Substitutions in a nanobody modelled against Flavobacteriaceae MazF

The starting design was a nanobody (VHH) whose complementarity-determining regions (CDRs) lay across strands and adjoining loops of the mRNA interferase MazF from Flavobacteriaceae. Every structure and outcome here was computed, and none was measured in a laboratory. Numbering runs sequentially along each chain and follows no antibody scheme.

Target sequence: MKKGDIMLIPFPFTNLKGTKRRPAVILYKGESDVIVSFITSKIVRGNTQDLLVQPDVANGLKKPSLIKTHKIATLETELIIGKIGAINKDQIHELNLKLKRILGL

Starting nanobody: QVQLVESGGGLVQPGGSLRLSCAASGFNLSKYIMNWVRQPPGKGLEWVSAIGAFGGKTYYADSVEGRFTIIRDNDKKMVYLQMTSLKTEDTAVYYCARVTVRDDDYDDLGLDPEGQGTQVTVSS

Backbone model:
Amino acid sequence: MKKGDIMLIPFPFTNLKGTKRRPAVILYKGESDVIVSFITSKIVRGNTQDLLVQPDVANGLKKPSLIKTHKIATLETELIIGKIGAINKDQIHELNLKLKRILGL
Amino acid sequence: QVQLVESGGGLVQPGGSLRLSCAASGFNLSKYIMNWVRQPPGKGLEWVSAIGAFGGKTYYADSVEGRFTIIRDNDKKMVYLQMTSLKTEDTAVYYCARVTVRDDDYDDLGLDPEGQGTQVTVSS
Repeated sequence: MKKGDIMLIPFPFTNLKGTKRRPAVILYKGESDVIVSFITSKIVRGNTQDLLVQPDVANGLKKPSLIKTHKIATLETELIIGKIGAINKDQIHELNLKLKRILGL
Repeated sequence: QVQLVESGGGLVQPGGSLRLSCAASGFNLSKYIMNWVRQPPGKGLEWVSAIGAFGGKTYYADSVEGRFTIIRDNDKKMVYLQMTSLKTEDTAVYYCARVTVRDDDYDDLGLDPEGQGTQVTVSS
């Protein structure tokens, strides 16, 4: 798995039973961990900090969605259920610009 | 080009068994969540089962749990559905598909067939 892959992960990440599953985009793949940004279909107008992604066959999303640049988490790789799709190179570039802005880089 | 080809359906008596096959090409099957969905006569699509990529976790609809087993063979690029204790209610066209996400309430997995499916008929 690599940066830009959209993965399905349990949420919350802890030992709670009956957890729901959430899509998230890989930002960084470490040795045993990944860093992700959560994805939501709850669209907020005027939001410029998050990346809007339209659904397509490649990304595995069925609704317009936001990659939440400030909803970042680290989780162990074995908690990932698997891949549903990926964003394209242009979207990775836009995501990088938004992450740089929000992180002050 | 992504292609999923379902096979192994047929006519079987109640209580019988079948194994469905799904041949995958055009994507890295080993990384994807895969599922089976079915369309009973005159009804919409119904989710049946899913299998994760990492750790091989399996998920089943309540109506099939304990009777069906989803299996992944990444080397042969195949996904299977082993069905036992078949009931007339299991009569449907069965499809395999990659999982998609519909909204924030992710209890429901995607129901988008990619192949032609395979007919399973359970009848006396």

Binder K31 in CDR1 and A53 in CDR2 formed main-chain hydrogen bonds with target strand residues K83 and I81, respectively. Beside them, binder Y32, I33 and F54 covered a largely nonpolar surface that included target M1, L8 and I80 to I84. CDR3 reached the target loops around S41 and K62.

The first mutant combined K31E, T58P and R102G, and its predicted affinity was higher than that of the starting design. Binder E31 kept the main-chain bond to target K83 and added a salt bridge with it, despite lying near the like-charged target D5. Binder R102 had rested against target K62, whereas G102 only grazed that area, and position 58 made no stable contact in either form. Removing positive charge near target lysines plausibly helped, although no substitution was tested alone. This mutant became the baseline, the best design so far, from which the next mutant was made and against which it was judged.

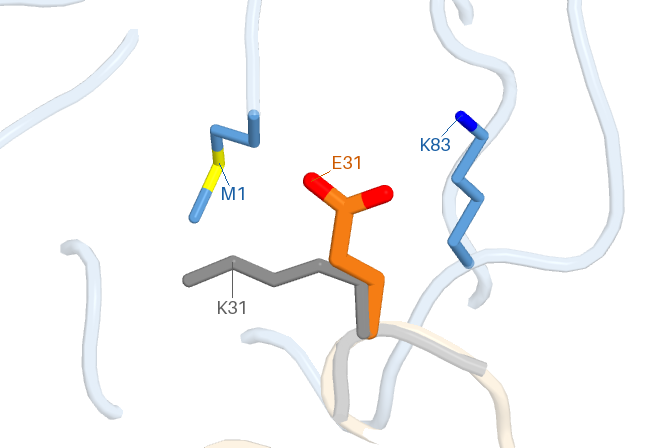
Binder K31E beside target M1 and K83, with the old side chain in gray, the new one in orange and target residues in blue. Here and below, any dashes link polar atoms that lie close in one sampled model; the discussion ignores those that don't recur across predictions.

With G102D and Y106W, the modelled interaction became much weaker, and the baseline was kept. Binder Y106 had lain against target K20 and R21, with a backbone hydrogen bond to R21, while G102 had hardly met the target. The mutant could not be placed reliably, so its contacts were unknown. Either a bulkier ring or the loss of glycine's flexibility might have disturbed CDR3.

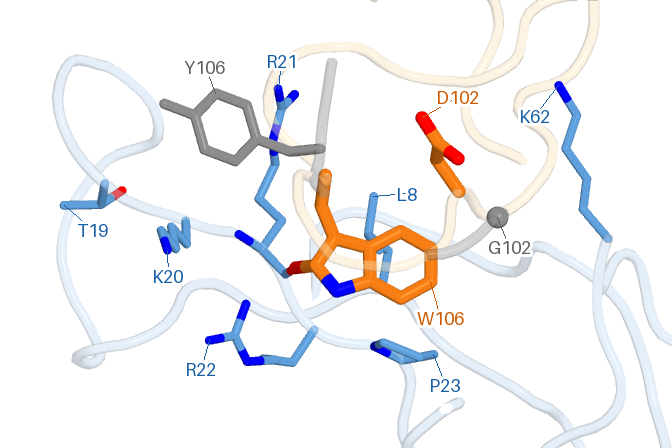
Binder Y106W and G102D with target L8, T19 to P23 and K62.

Y32E alone had a large negative predicted effect and was not retained. The binder tyrosine had rested on target K83 and I84, where an aromatic ring can cover nonpolar atoms. No dependable arrangement emerged for the glutamate mutant. This suggested that a negative charge could not replace the ring, even beside a target lysine.

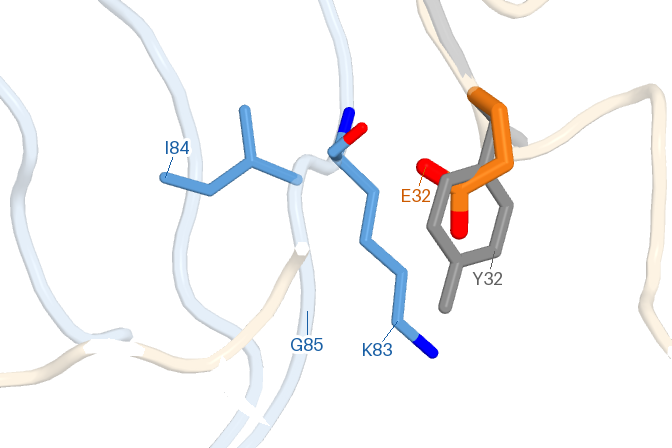
Binder Y32E, laid onto the baseline pose, with target K83, I84 and G85.

Pairing E31D with Y106T left predicted affinity about the same, so the baseline stood. The shorter binder D31 kept its main-chain bond to target K83 but lacked the salt bridge, and T106 lost the tyrosine's contacts with target K20 and R21. Among other shifts, a salt bridge appeared between binder D104 and target R22, while one between binder D112 and target K62 disappeared. Gains may have offset losses, or the lost contacts may have contributed little.

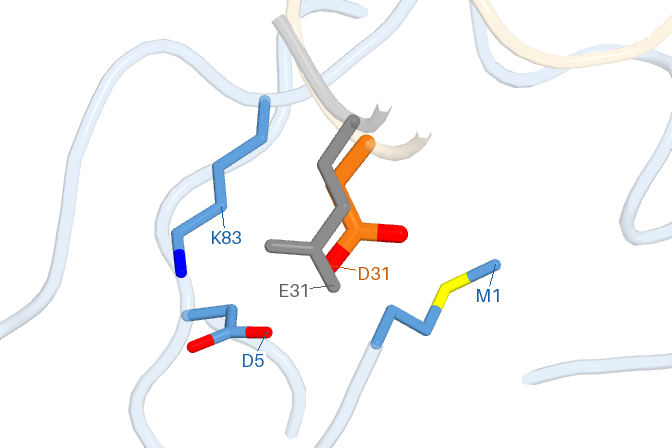
Binder E31D near target M1, D5 and K83.

N28D and L29F together strengthened the modelled interaction, and both were carried forward. Binder N28 had made no lasting contact, whereas D28 formed a salt bridge with target K83. Position 29 stayed off the target as either leucine or phenylalanine. Binder Y32 also gained contact with target G85, although the bridge from binder D112 to target K62 was lost. The new charge pair offered the simplest explanation, but F29 could have helped shape CDR1.

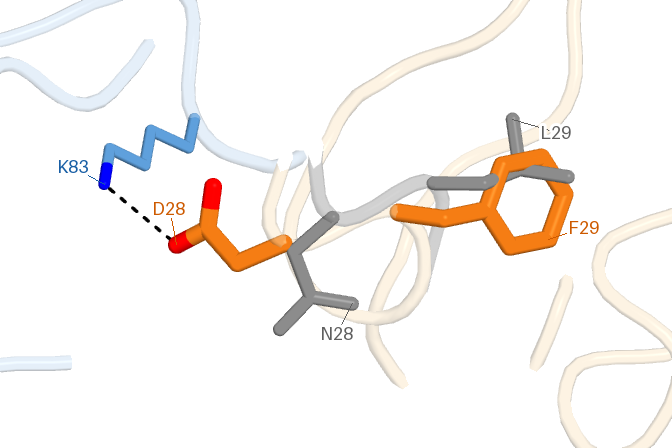
Binder N28D and L29F with target K83.

Y59E, just beyond CDR2, raised predicted affinity and joined the baseline. The binder tyrosine had touched target L16, and the glutamate instead formed a salt bridge with target R21. Pairing with this arginine appeared to outweigh the loss of that packing and of a contact between binder F54 and target M7, at least in this background.

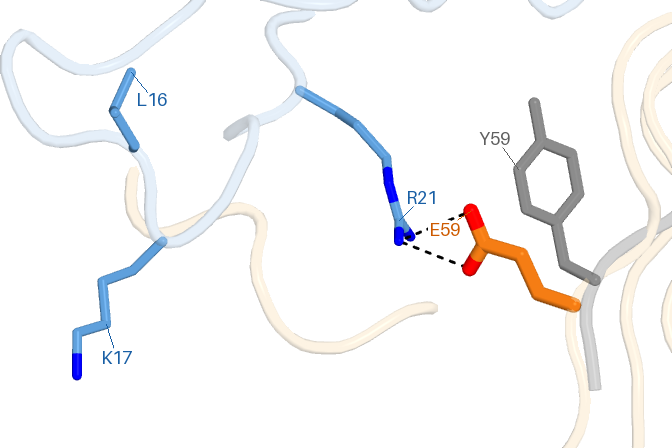
Binder Y59E among target L16, K17 and R21.

For E31L with I33S, the predicted effect was strongly negative, and neither was kept. Binder L31 preserved contact with target M1 and the main-chain bond to K83. Binder I33, however, had packed against target L8, I81 and G82 and bonded to the K83 backbone, whereas S33 touched only I81. The nanobody shifted, and its Y32, F54 and T100 also lost contacts. A small polar residue on this hydrophobic patch was the likelier cause, although E31L may have contributed.

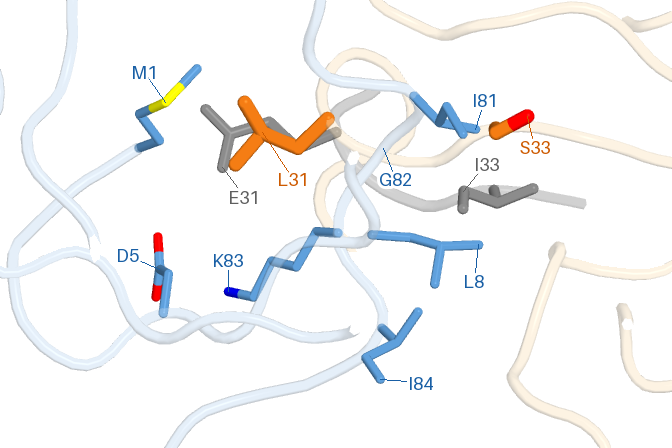
Binder E31L and I33S with target M1, D5, L8 and I81 to I84.

Y32E was next combined with E59L, and predicted affinity fell far below the baseline, which was retained. The substitutions removed the binder ring lying on target K83, I84 and G85 and the carboxylate paired with target R21. The resulting complex was too uncertain to interpret. Given the earlier result for Y32E alone, no separate cost could be assigned to E59L.

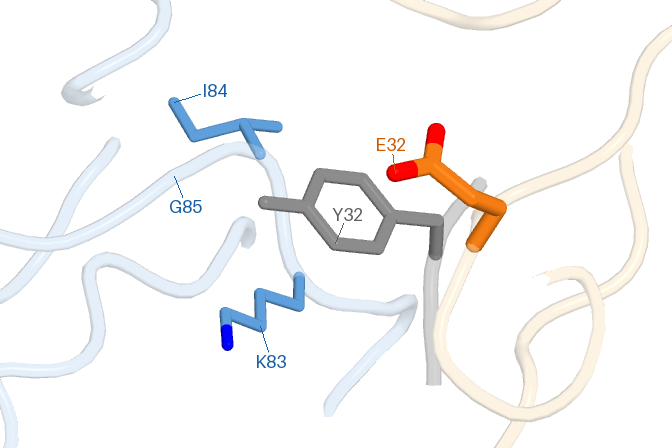
Binder Y32E beside target K83, I84 and G85.

Y32A made the modelled interaction much weaker and was set aside. A methyl group could scarcely cover the stretch from target K83 to G85 as the binder tyrosine had, and the mutant found no reliable placement. Because alanine is uncharged, loss of the ring was the most economical explanation for both this result and that of Y32E.

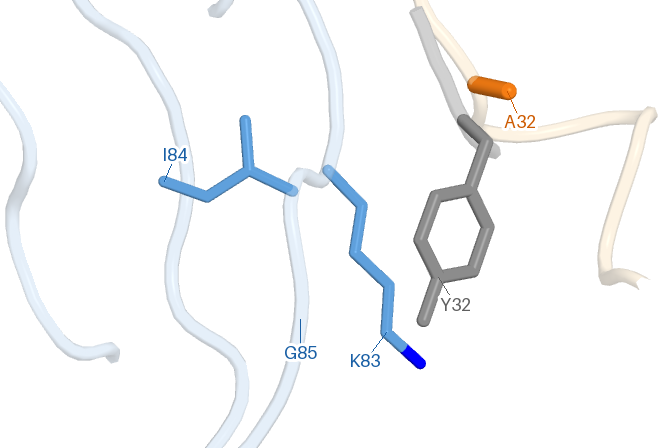
Binder Y32A with target K83, I84 and G85.

The mutant carrying I33L and L109E had much lower predicted affinity and was dropped. In the baseline, binder I33 sat against target L8, I81 and G82, and binder L109 just brushed L8. The new contacts could not be established. Leucine's different branching may have fitted the patch poorly, or glutamate may have been unfavorable near the nonpolar target L8.

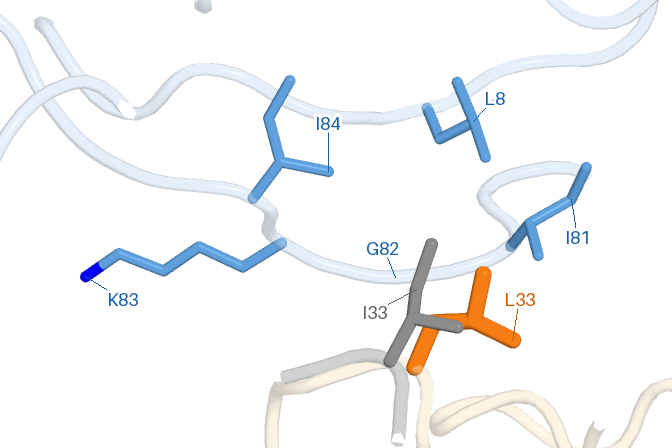
Binder I33L with target L8 and I81 to I84.

Y32D, T100A and D103P jointly had a large negative predicted effect, leaving the baseline in place. Beforehand, binder Y32 had covered target K83 to G85, T100 had met target G60 and K62, and D103 had formed a salt bridge with target K63. No trustworthy complex was obtained afterward. Loss of the tyrosine might have sufficed, so the result said little about the two CDR3 positions.

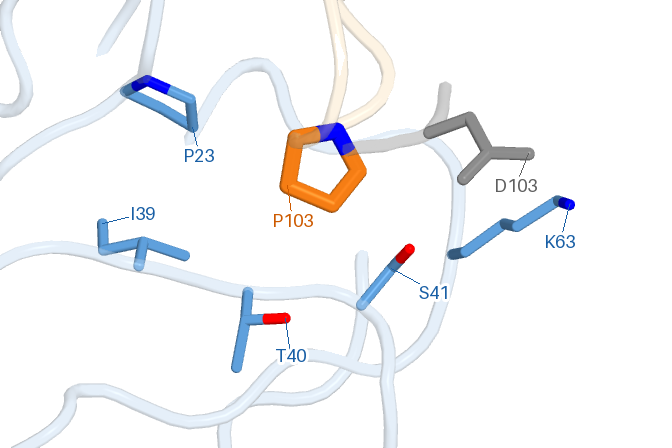
Binder D103P, laid onto the baseline pose, with target P23, I39 to S41 and K63.

A53I sharply lowered predicted affinity and was not adopted. Binder I53 kept the main-chain bond to target I81 and added contact with G82. Its neighbor F54 lost target G82 and gained T77, while binder D104 lost a hydrogen bond to the target S41 backbone. The larger, branched side chain may have crowded F54, though these modest shifts did not fully explain so large a drop.

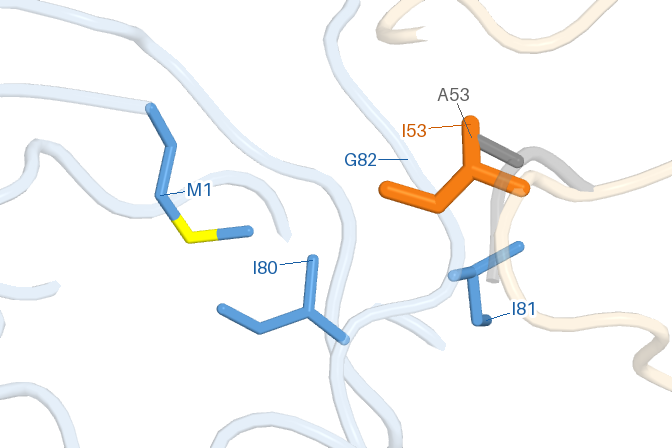
Binder A53I near target M1, I80, I81 and G82.

L111G had a positive predicted effect and entered the baseline. Neither leucine nor glycine at this CDR3 position made steady contact with the target. Elsewhere, binder V101 gained contact with target L8, and binder D107 and L109 engaged target R21 through a backbone hydrogen bond and packing, respectively. Binder D104 ceased to pack against target T40. The benefit was presumably indirect, with glycine letting the loop settle differently.

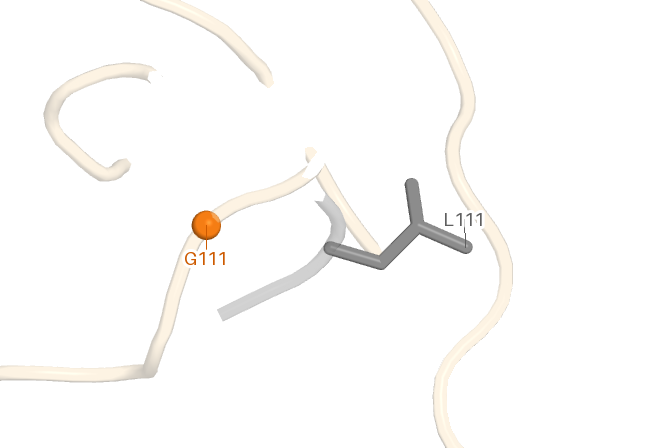
Binder L111G, with no target residue close enough to be drawn.

After G52N and T100S, the modelled interaction was weaker, and the baseline remained. Binder N52 packed against target I81, which glycine had only skimmed, and S100 kept the threonine's contacts with target G60 and K62. Binder D104 regained packing against target T40, but backbone hydrogen bonds from binder D104 to target S41 and from binder D107 to target R21 were lost. A less well seated CDR3 might explain the decline, which could not be traced to either substitution alone.

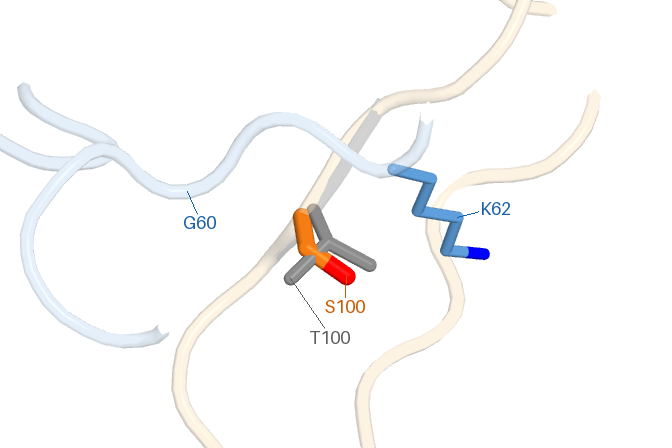
Binder T100S beside target G60 and K62.

The reversion E59Y had an essentially neutral predicted effect, and E59 was kept. The binder tyrosine exchanged the salt bridge with target R21 for packing against R21 and I81, rather than the L16 it had touched earlier. Aromatic rings can lie favorably along arginine, which may explain why tyrosine matched glutamate in this G111 background, though it had not before.

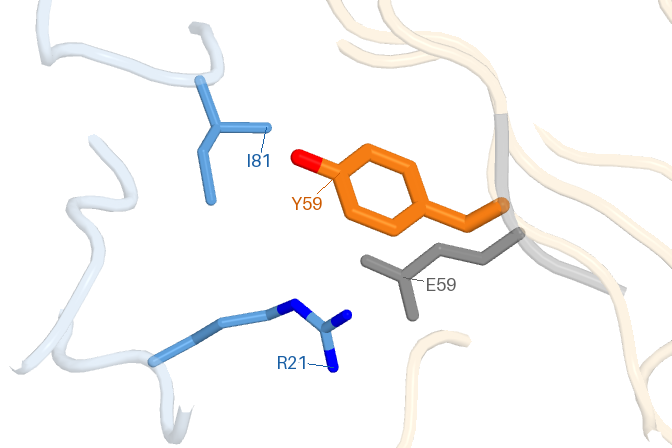
Binder E59Y with target R21 and I81.

Combining I33P, F54Y and D103E gave far lower predicted affinity, and none was carried forward. Proline has no amide hydrogen to donate, and binder P33 lost the main-chain bond to target K83 along with contact with L8. Binder Y54 kept the phenylalanine's contacts and added target M7, while E103 lost the salt bridge to target K63. Binder Y106 engaged target L61 to K63, and the bridge from binder D28 to target K83 disappeared. Disruption of CDR1 by proline was a plausible cause, but it was not isolated.

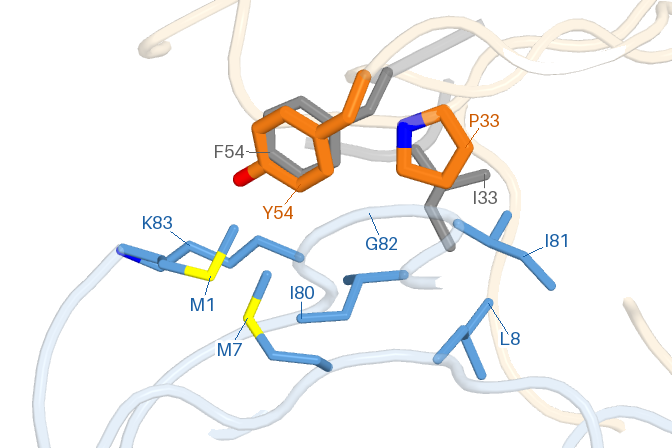
Binder F54Y and I33P with target M1, M7, L8 and I80 to K83.

With D107T, the modelled interaction was about as strong as before, and the baseline was unchanged. Binder T107 preserved the backbone hydrogen bond to target R21 and added contact with K20. A bond made through the main chain need not depend on the side chain, which probably explained the tolerance.

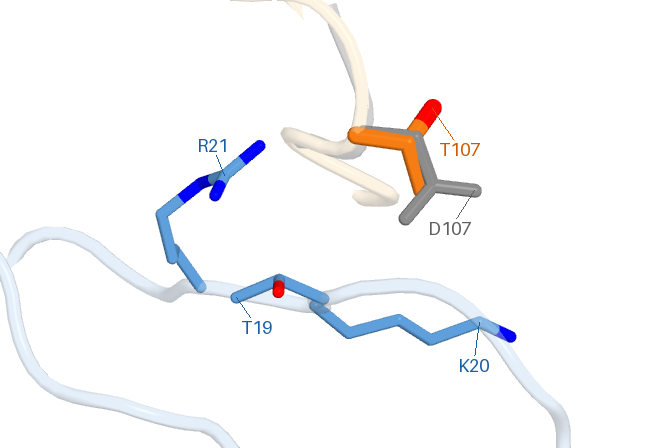
Binder D107T alongside target T19, K20 and R21.

The best design overall carried N28D, L29F, K31E, T58P, Y59E, R102G and L111G. Its predicted affinity was far higher than that of the starting design, and its interface was modelled with confidence.

Final nanobody: QVQLVESGGGLVQPGGSLRLSCAASGFDFSEYIMNWVRQPPGKGLEWVSAIGAFGGKPEYADSVEGRFTIIRDNDKKMVYLQMTSLKTEDTAVYYCARVTVGDDDYDDLGGDPEGQGTQVTVSS

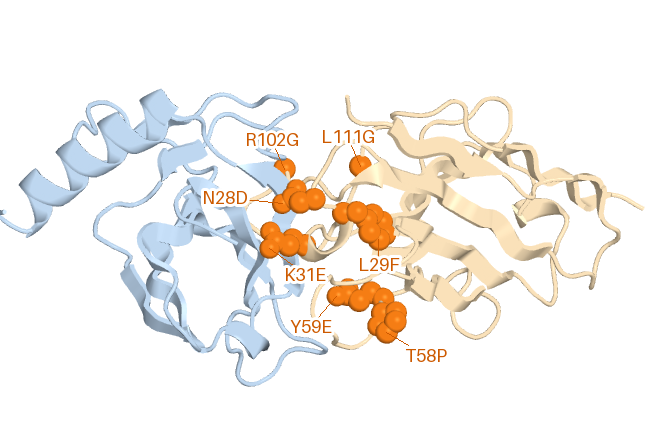
The whole final complex, with the target in pale blue, the binder in pale orange and side chains that differ from the start as orange spheres.

Taken together, the predictions favored a closely fitted hydrophobic core over target L8 and the I81 to G85 strand. On the binder, this meant an aromatic ring at position 32, a small residue at 53 and, on evidence from combined substitutions only, isoleucine at 33. Binder F54 and V101 extended the nonpolar surface, and positions 31, 33, 53 and 101 anchored it through main-chain hydrogen bonds.

Around that core, the predictions favored acidic side chains facing the target's basic residues. In the final model, binder D28, E59, D103 and D112 paired with target K83, R21, K63 and K62, respectively, while binder D104 hydrogen-bonded to target T40 to K42. Glycine was preferred to leucine at binder position 111, and the favored designs also had glycine at 102. The binder tolerated tyrosine at 59 in the later background, threonine at 107, and aspartate at 31 together with threonine at 106. The changes to avoid were loss of the ring at 32, added bulk at 53 and, less certainly, replacement of I33 or positive charge facing target K83 and K62.